# Reading the interface of a minibinder against ribonuclease VapC

The target was a VapC ribonuclease from the Patescibacteria group. Its binding site was a largely hydrophobic patch on neighboring helices, bordered by lysines and loops, and the binder was a 70-residue protein with three helices.

Target sequence: MTRVFIDSSFFKAFVDPKDDFHTRAKGLWKKFVFHGQSLVTSNYILDETYTLIRCKLHLQKALQLRGILSHDALNLDVIRVTVDDDACAWGWFEKNWSKLSFTDCVSFAVMKRIGLTDVATFDTHFKRAGFTIVNTT

Starting binder sequence: SRSRGRSEAFERYLAMSPPEQLRRFVELLDLMLPLFKSDAGNGRSEAEIAEDVRWARAAAARYYRQLAAQ

This is the structural model for those sequences.
């Protein structure tokens, strides 16, 4: 089964009903849950995600997401970022791409290391980095 | 390396009996419903919320049939 990486932009869109991508994120999440899709994220993505949701929305929303993401019936693997991932991220970070974050670069390094090509995201840097965005129709 | 890409918690879930897997899956759906219901406080219509609830109920029923067919 193809594994799908999930980044912070997807999670934020999923939980925020005012996000322009909310309906798309919710629809795709329903498909993931219904079909038992193999999902992957990282501890860096979760760190950024929970802080973002608390700051942009509120604590209760972040705790609700945590309850979902930690549930054993969800096929989600949280990858620990390694020293090698951090080192490889700097090669990506040196690219002159507008608004490219270090967290994006770490995600690229993680995805390359574990052989992922597919990502659920609304951040176009993933396509520019050569990954396939699965939330497009 | 951990090439499997699945958590230990999900591995334990996969080892459960089909009735127990269904119960855990319904729990996951129930955790999602408060997010959908909170949409009403943010300008989403009651019809959109009702559709999400209907989806969750249909997903549980379909998942049960898939497990029973294994």
């Amino acid at each position: 089964m193809t594994r799908v990486f999930i980044d912070s932009s997807f999670f934020k869109a999923f939980v925020d009903p005012k996000d322009d991508f909310h309906t798309r994120a919710k629809g795709l999440w329903k498909k993931f849950v219904f079909h038992g899709q193999s999902l992957v994220t990282s501890n860096y993505i979760l760190d950024e995600t929970y802080t973002l949701i608390r700051c942009k929305l509120h604590l209760q929303k972040a705790l609700q997401l945590r309850g979902i993401l930690s549930h054993d019936a969800l096929n989600l693997d949280v990858i620990r970022v390694t020293v090698d991932d951090d080192a490889c991220a700097w090669g990506w970070f040196e690219k002159n791409w507008s608004k490219l974050s270090f967290t994006d670069c770490v995600s690229f390094a993680v995805m390359k290391r574990i052989g992922l090509t597919d990502v659920a995201t609304f951040d176009t840097h993933f396509k520019r980095a050569g990954f396939t965005i699965v939330n497009t129709t | 390396s951990r090439s499997r890409g699945r958590s230990e918690a999900f591995e334990r879930y996969l080892a459960m009996s089909p009735p127990e897997q269904l119960r855990r899956f319904v729990e996951l759906l129930d955790l999602m419903l408060p997010l959908f219901k909170s949409d009403a406080g943010n300008g989403r219509s009651e019809a959109e919320i009702a559709e999400d609830v209907r989806w969750a109920r249909a997903a549980a029923a379909r998942y049960y049939r898939q497990l029973a067919a294994q």

All structures here were computed, so every effect on binding is a prediction rather than a measurement. Each variant was made from, and compared with, the best design so far, called the baseline. Mutations always refer to the binder.

## The central helix and the target's helical face

The first variant combined L35K and A59L. Binder Leu35, on the central helix, sat among target Phe14, Val15, Lys61, Gln64 and Ile68, while Ala59 on the third helix touched target Phe34. Predicted binding was essentially unchanged, and the starting design remained the baseline. Leu59 kept the Phe34 contact, but Lys35 only grazed Gln64. The binder shifted and formed backbone hydrogen bonds to Gln64, which may have offset the lost packing.

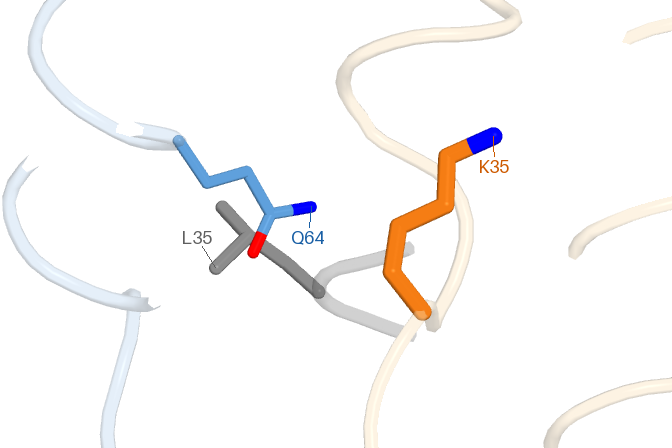
L35K near target Gln64, with the old binder laid onto the new pose, the old side chain in gray, the new one in orange and the target in blue. These views use one predicted model apiece and draw its polar contacts as dashes; a bond that most other predictions lack is treated as absent in the text.

F36M replaced a binder ring that lay against target Lys26 and Lys30. It made no real difference to predicted binding and was not kept. Met36 touched both lysines and added a backbone hydrogen bond to Lys26. Lysine has a long hydrocarbon stem, which methionine could apparently cover about as well as phenylalanine.

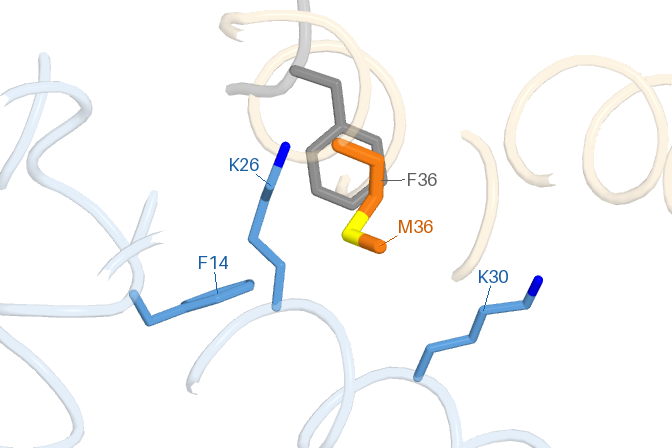
F36M beside target Phe14, Lys26 and Lys30.

Next came M32I, where binder Met32 had contacted target Trp29, Val33 and Ile68. This mutation was predicted to strengthen binding and entered the baseline. Ile32 kept Val33 and Ile68 but gave up Trp29, while binder Trp55 and Arg62 gained hydrogen bonds to the target backbone at Lys30 and Phe34, respectively. The stiffer, branched side chain may have let the helices settle more favorably.

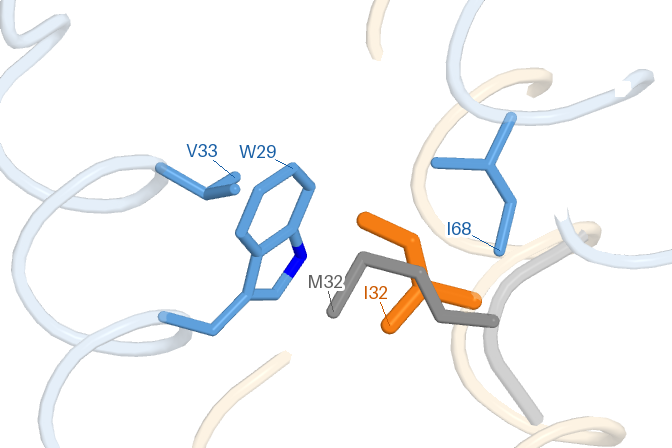
M32I among target Trp29, Val33 and Ile68.

## The N-terminal tail and the third helix

S3Y altered the binder's tail, where Ser3 had only brushed target Arg3. Predicted binding stayed level, so serine was retained. Tyr3 reached target Arg3, Asp77, Ile79 and Ile114, but the cost of ordering a flexible tail may have canceled the benefit of that packing.

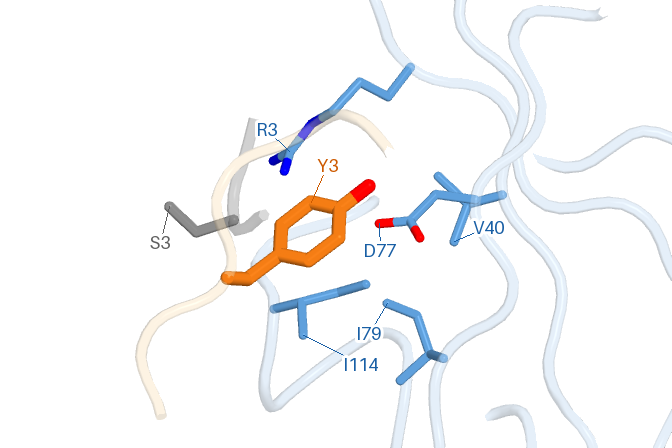
S3Y with target Arg3, Val40, Asp77, Ile79 and Ile114.

Binder Trp55, mutated in W55S, had rested on target Lys30 and Val33 and hydrogen-bonded to the Lys30 backbone. Predicted binding was sharply reduced. Ser55 made only glancing contact with target Phe34, and binder Arg62 lost its hydrogen bond too. Tryptophan offers a broad nonpolar face together with a hydrogen-bond donor, and serine was probably too short to supply either here.

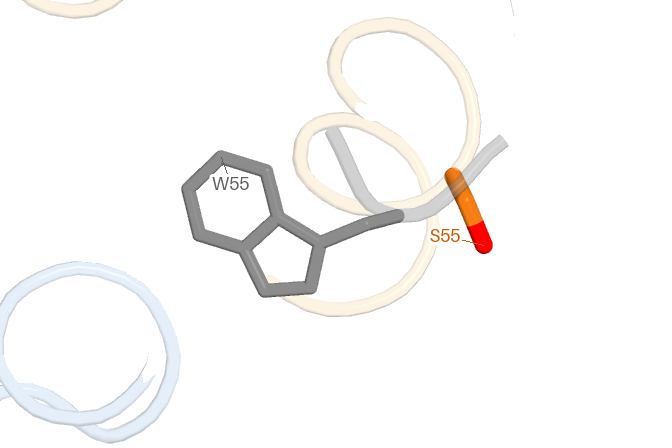
W55S with the old binder laid onto the new pose and no target residue near enough to be drawn.

## The hydrophobic patch and its borders

L28D changed a binder leucine nestled against target His71, Ala73 and Leu74. It was predicted to weaken binding greatly. The variant had no reliable pose, so its contacts could not be read, but burying a carboxylate against this mostly nonpolar surface would likely carry a heavy desolvation cost.

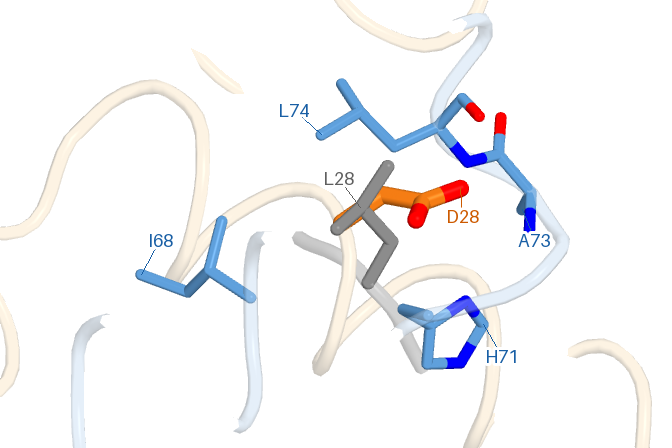
L28D laid onto the earlier design's pose, near target Ile68, His71, Ala73 and Leu74.

R44E and R62F were tried together. Binder Arg44 sat in a loop near the like-charged target Lys26, and binder Arg62 lay on target Phe34 while bonding to its backbone. The pair reduced predicted binding and was dropped. Glu44 formed a salt bridge with Lys26, Phe62 kept the packing without the hydrogen bond, and binder Phe36 lost target Lys30. An attractive new charge pair was thus not enough, though neither mutation could be blamed alone.

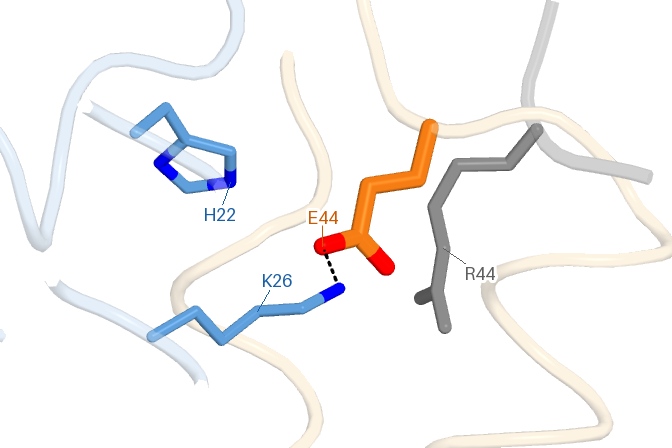
R44E near target His22 and Lys26.

I32V shortened the binder isoleucine that touched target Val33 and Ile68. Predicted binding fell, and isoleucine stayed. Val32 met target Trp29 and Ile68 but not Val33, while target Lys30 lost its contact with binder Phe36 and its hydrogen bond from binder Trp55. Since isoleucine outranked both methionine and valine, the position seemed to need branching combined with sufficient reach.

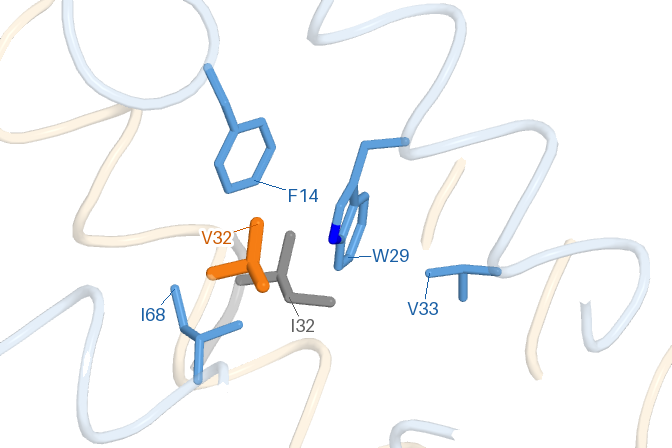
I32V among target Phe14, Trp29, Val33 and Ile68.

Another variant paired F10Q with F36M. Binder Phe10 had covered target Ala73, Leu74 and Asn75, and binder Phe36 now lay against target Phe14, Lys26 and Lys30. No clear change in predicted binding followed, and neither was adopted. Met36 preserved the ring's contacts, whereas Gln10 only skimmed the target loop, suggesting that packing at position 10 contributed little.

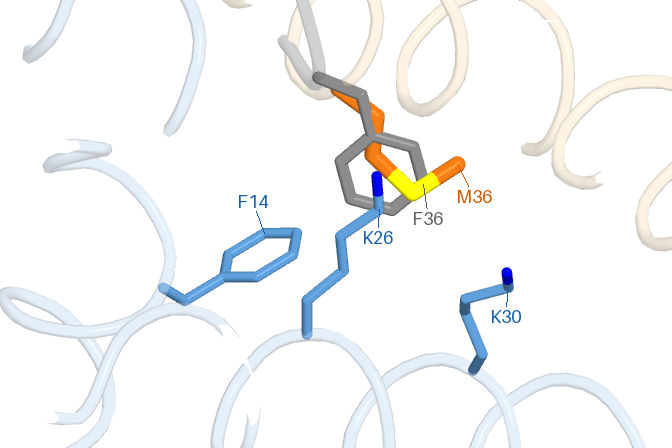
F36M against target Phe14, Lys26 and Lys30.

## The ends of the central helix and the flanking helices

D39N and A40L fell where the central helix ran into a loop. In the baseline, binder Asp39 hydrogen-bonded to target His58, and binder Ala40 had no lasting target contact. Predicted binding improved, and both mutations were carried forward. Asn39 touched target Pro17 and bonded to target Lys61, as did binder Ser38 to that lysine, while binder Arg44 reached target His22 and Thr23. Leu40 found no stable partner. The neutral amide may have suited this polar rim better, but an indirect effect of the leucine could not be excluded.

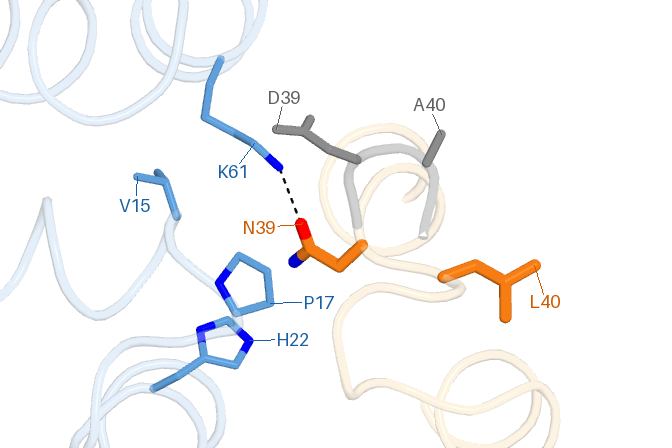
D39N and A40L near target Val15, Pro17, His22 and Lys61, with the old binder laid onto the new pose.

R6K came with Y13F. Binder Arg6 had lightly touched target Asn75 and Asp77, and binder Tyr13 leaned on target Asp72 and Ala73. Predicted binding was about the same, leaving the baseline in place. Lys6 grazed Asp77 and Phe13 kept the tyrosine's contacts, so the hydroxyl appeared dispensable.

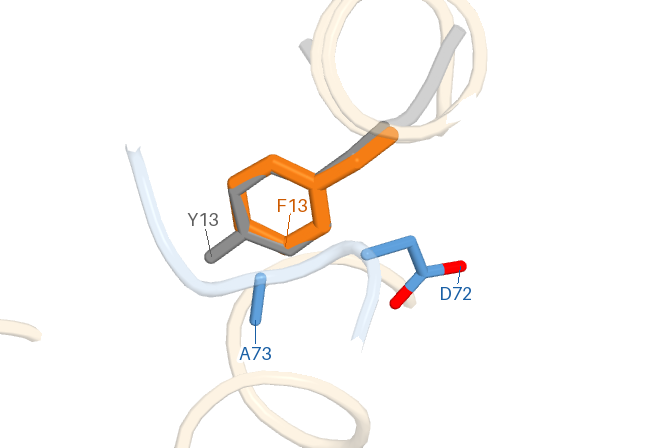
Y13F beside target Asp72 and Ala73.

R24D and F36D were then combined. Binder Arg24 had contacted target His71 and formed a salt bridge with target Asp72, while binder Phe36 covered target Phe14, Lys26 and Lys30. Predicted binding dropped steeply, and no trustworthy pose emerged. Asp24 may have repelled Asp72, and Asp36 removed a nonpolar surface that the nearby lysines' charge might not make up for. Their shares of the loss could not be separated.

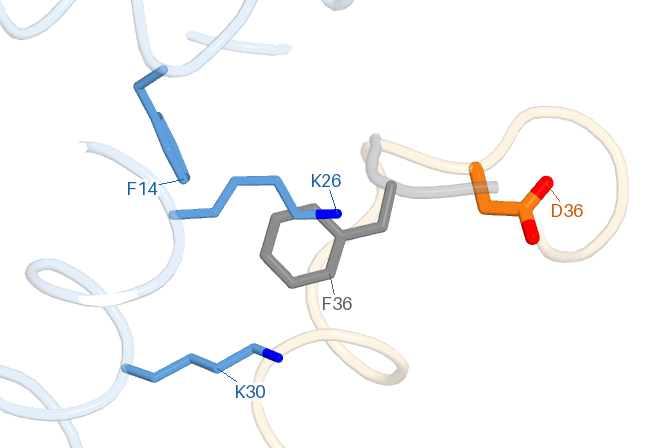
F36D with target Phe14, Lys26 and Lys30.

F10Y and A58T changed the binder ring on target Ala73, Leu74 and Asn75 and a binder alanine that just reached target Phe34. The variant left predicted binding effectively unchanged and was set aside. Tyr10 held the same loop contacts, while Thr58 had no persistent partner, consistent with both positions being peripheral.

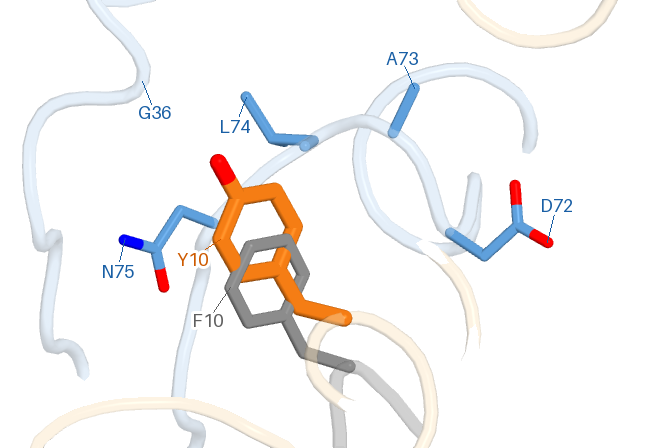
F10Y near target Gly36, Asp72, Ala73, Leu74 and Asn75.

E51Q and R62I both lay on the third helix. Binder Glu51 had scarcely touched target Lys30, and binder Arg62 had its packing and hydrogen bond at target Phe34. Together they were predicted to weaken binding severely. Gln51 made no consistent contact, Ile62 kept only the packing, and binder Ile32 lost target Val33. Isoleucine's branching may have fitted poorly here, but these modest contact changes did not fully explain so large a loss.

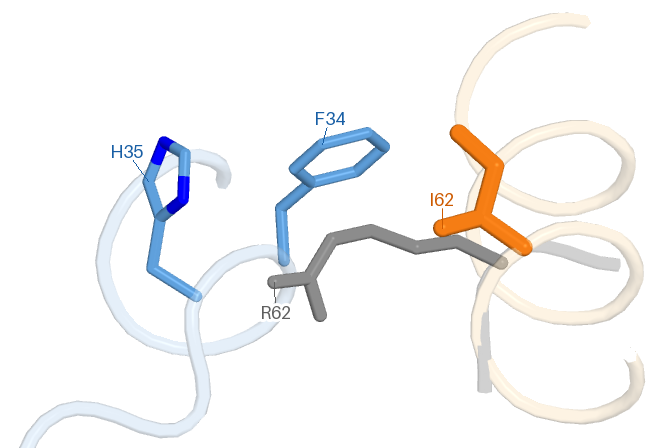
R62I beside target Phe34 and His35.

## The connecting loop and the lysine rim

R44V was paired with Y64A. Binder Arg44 had lain against target Pro17 and His22 and bonded to target Thr23, whereas binder Tyr64 had no regular target contact. Predicted binding was improved, and the variant became the baseline. Val44 merely brushed Pro17, and Ala64 stayed out of the interface, so the contacts did not explain the gain. Removing a flexible positive side chain near the target's lysines may have helped, but neither mutation was tested alone.

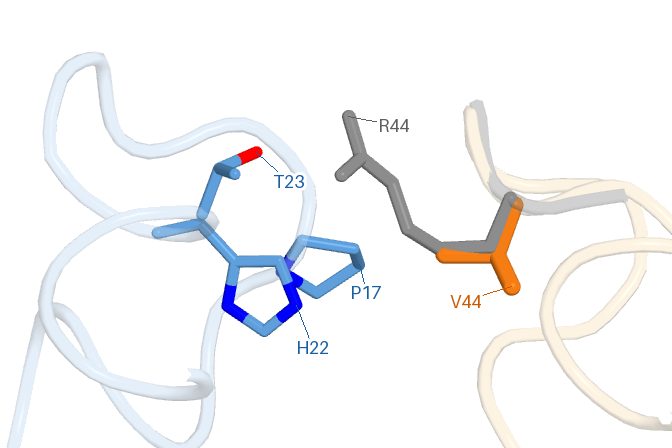
R44V near target Pro17, His22 and Thr23.

F36N returned to the binder ring on target Phe14, Lys26 and Lys30. A large reduction in predicted binding resulted. Asn36 made only faint contact with target His22 and Lys26. Given that methionine had been tolerated, the position seemed to require nonpolar bulk, though not necessarily an aromatic ring.

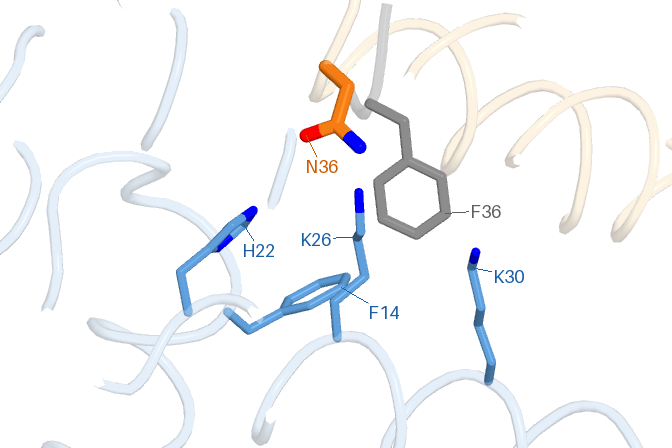
F36N with target Phe14, His22, Lys26 and Lys30.

## Around target His71 and Phe34

F10R and L28F changed binder residues that shared target Ala73 and Leu74, with Phe10 also touching target Asn75 and Leu28 target His71. Predicted binding held steady, and the baseline was retained. Arg10 bonded to the backbone of target Asp72 and still met Asn75. Phe28 kept the leucine's partners and added target Val33 and Ile68, while binder Ile32 lost Val33. The larger ring may simply have redistributed the packing.

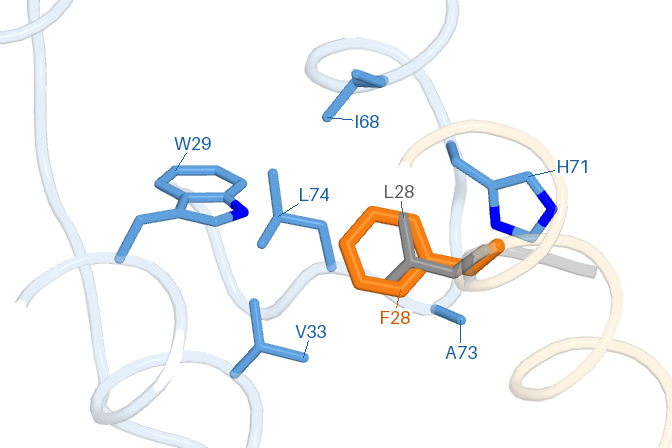
L28F among target Trp29, Val33, Ile68, His71, Ala73 and Leu74.

E27D and R62E replaced a binder glutamate resting on target His71 and the binder arginine engaging target Phe34. Predicted binding was practically unchanged, and neither was kept. Asp27 and binder Arg24 both hydrogen-bonded to His71, and Glu62 lay on Phe34 without the backbone bond. Either that bond was dispensable or the new ones compensated for it.

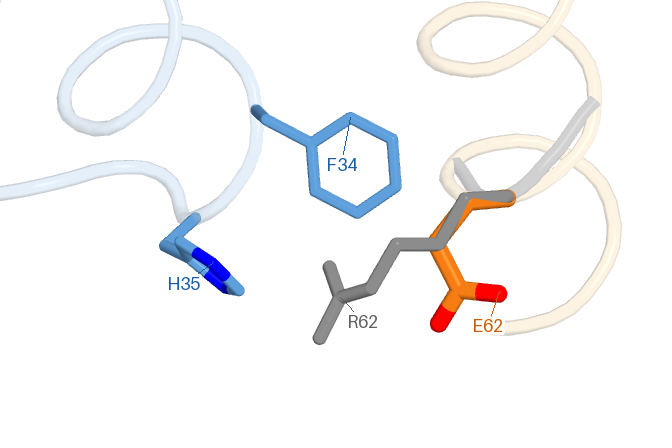
R62E beside target Phe34 and His35.

## The whole interface

The best design carried M32I, D39N, A40L, R44V and Y64A. Its predicted binding was far stronger than that of the start, and its interface was modeled with confidence.

Final binder sequence: SRSRGRSEAFERYLAMSPPEQLRRFVELLDLILPLFKSNLGNGVSEAEIAEDVRWARAAAARYARQLAAQ

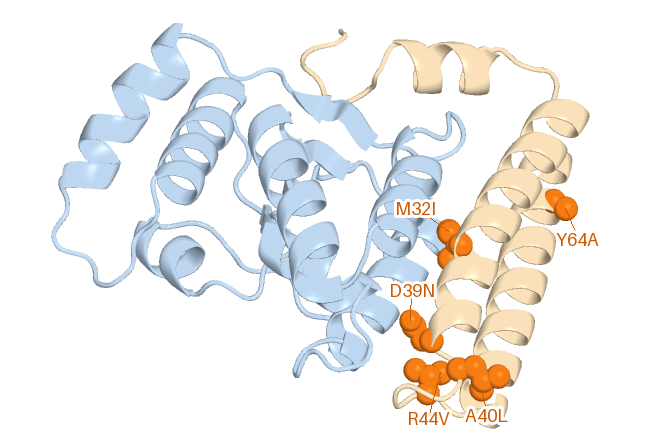
The final complex, with the target in pale blue, the binder in pale orange and the side chains that differ from the start as orange spheres.

The predictions favored a nonpolar face on the binder's central helix. That meant leucine or possibly phenylalanine at 28 against the target's His71 to Leu74 loop, isoleucine at 32 against target Val33 and Ile68, and phenylalanine or methionine at 36 across target Phe14, Lys26 and Lys30. On the third helix, they favored Trp55 for packing and hydrogen bonding at target Lys30. Binder Leu35 also packed broadly, although a variant with lysine there held level in a shifted pose.

At the rim, the preferred binder had Asn39 near target Lys61 and valine at 44, each introduced alongside another mutation, and it kept Arg24 opposite target Asp72. Binder positions 3, 6, 10 and 13 tolerated the substitutions tried. The predictions argued against aspartate at 28, valine at 32, and short polar side chains at 36 or 55. Less certainly, because the evidence came from paired mutations, they also disfavored aspartate at 24 and hydrophobic replacements at 62, where a long polar side chain was the safer choice.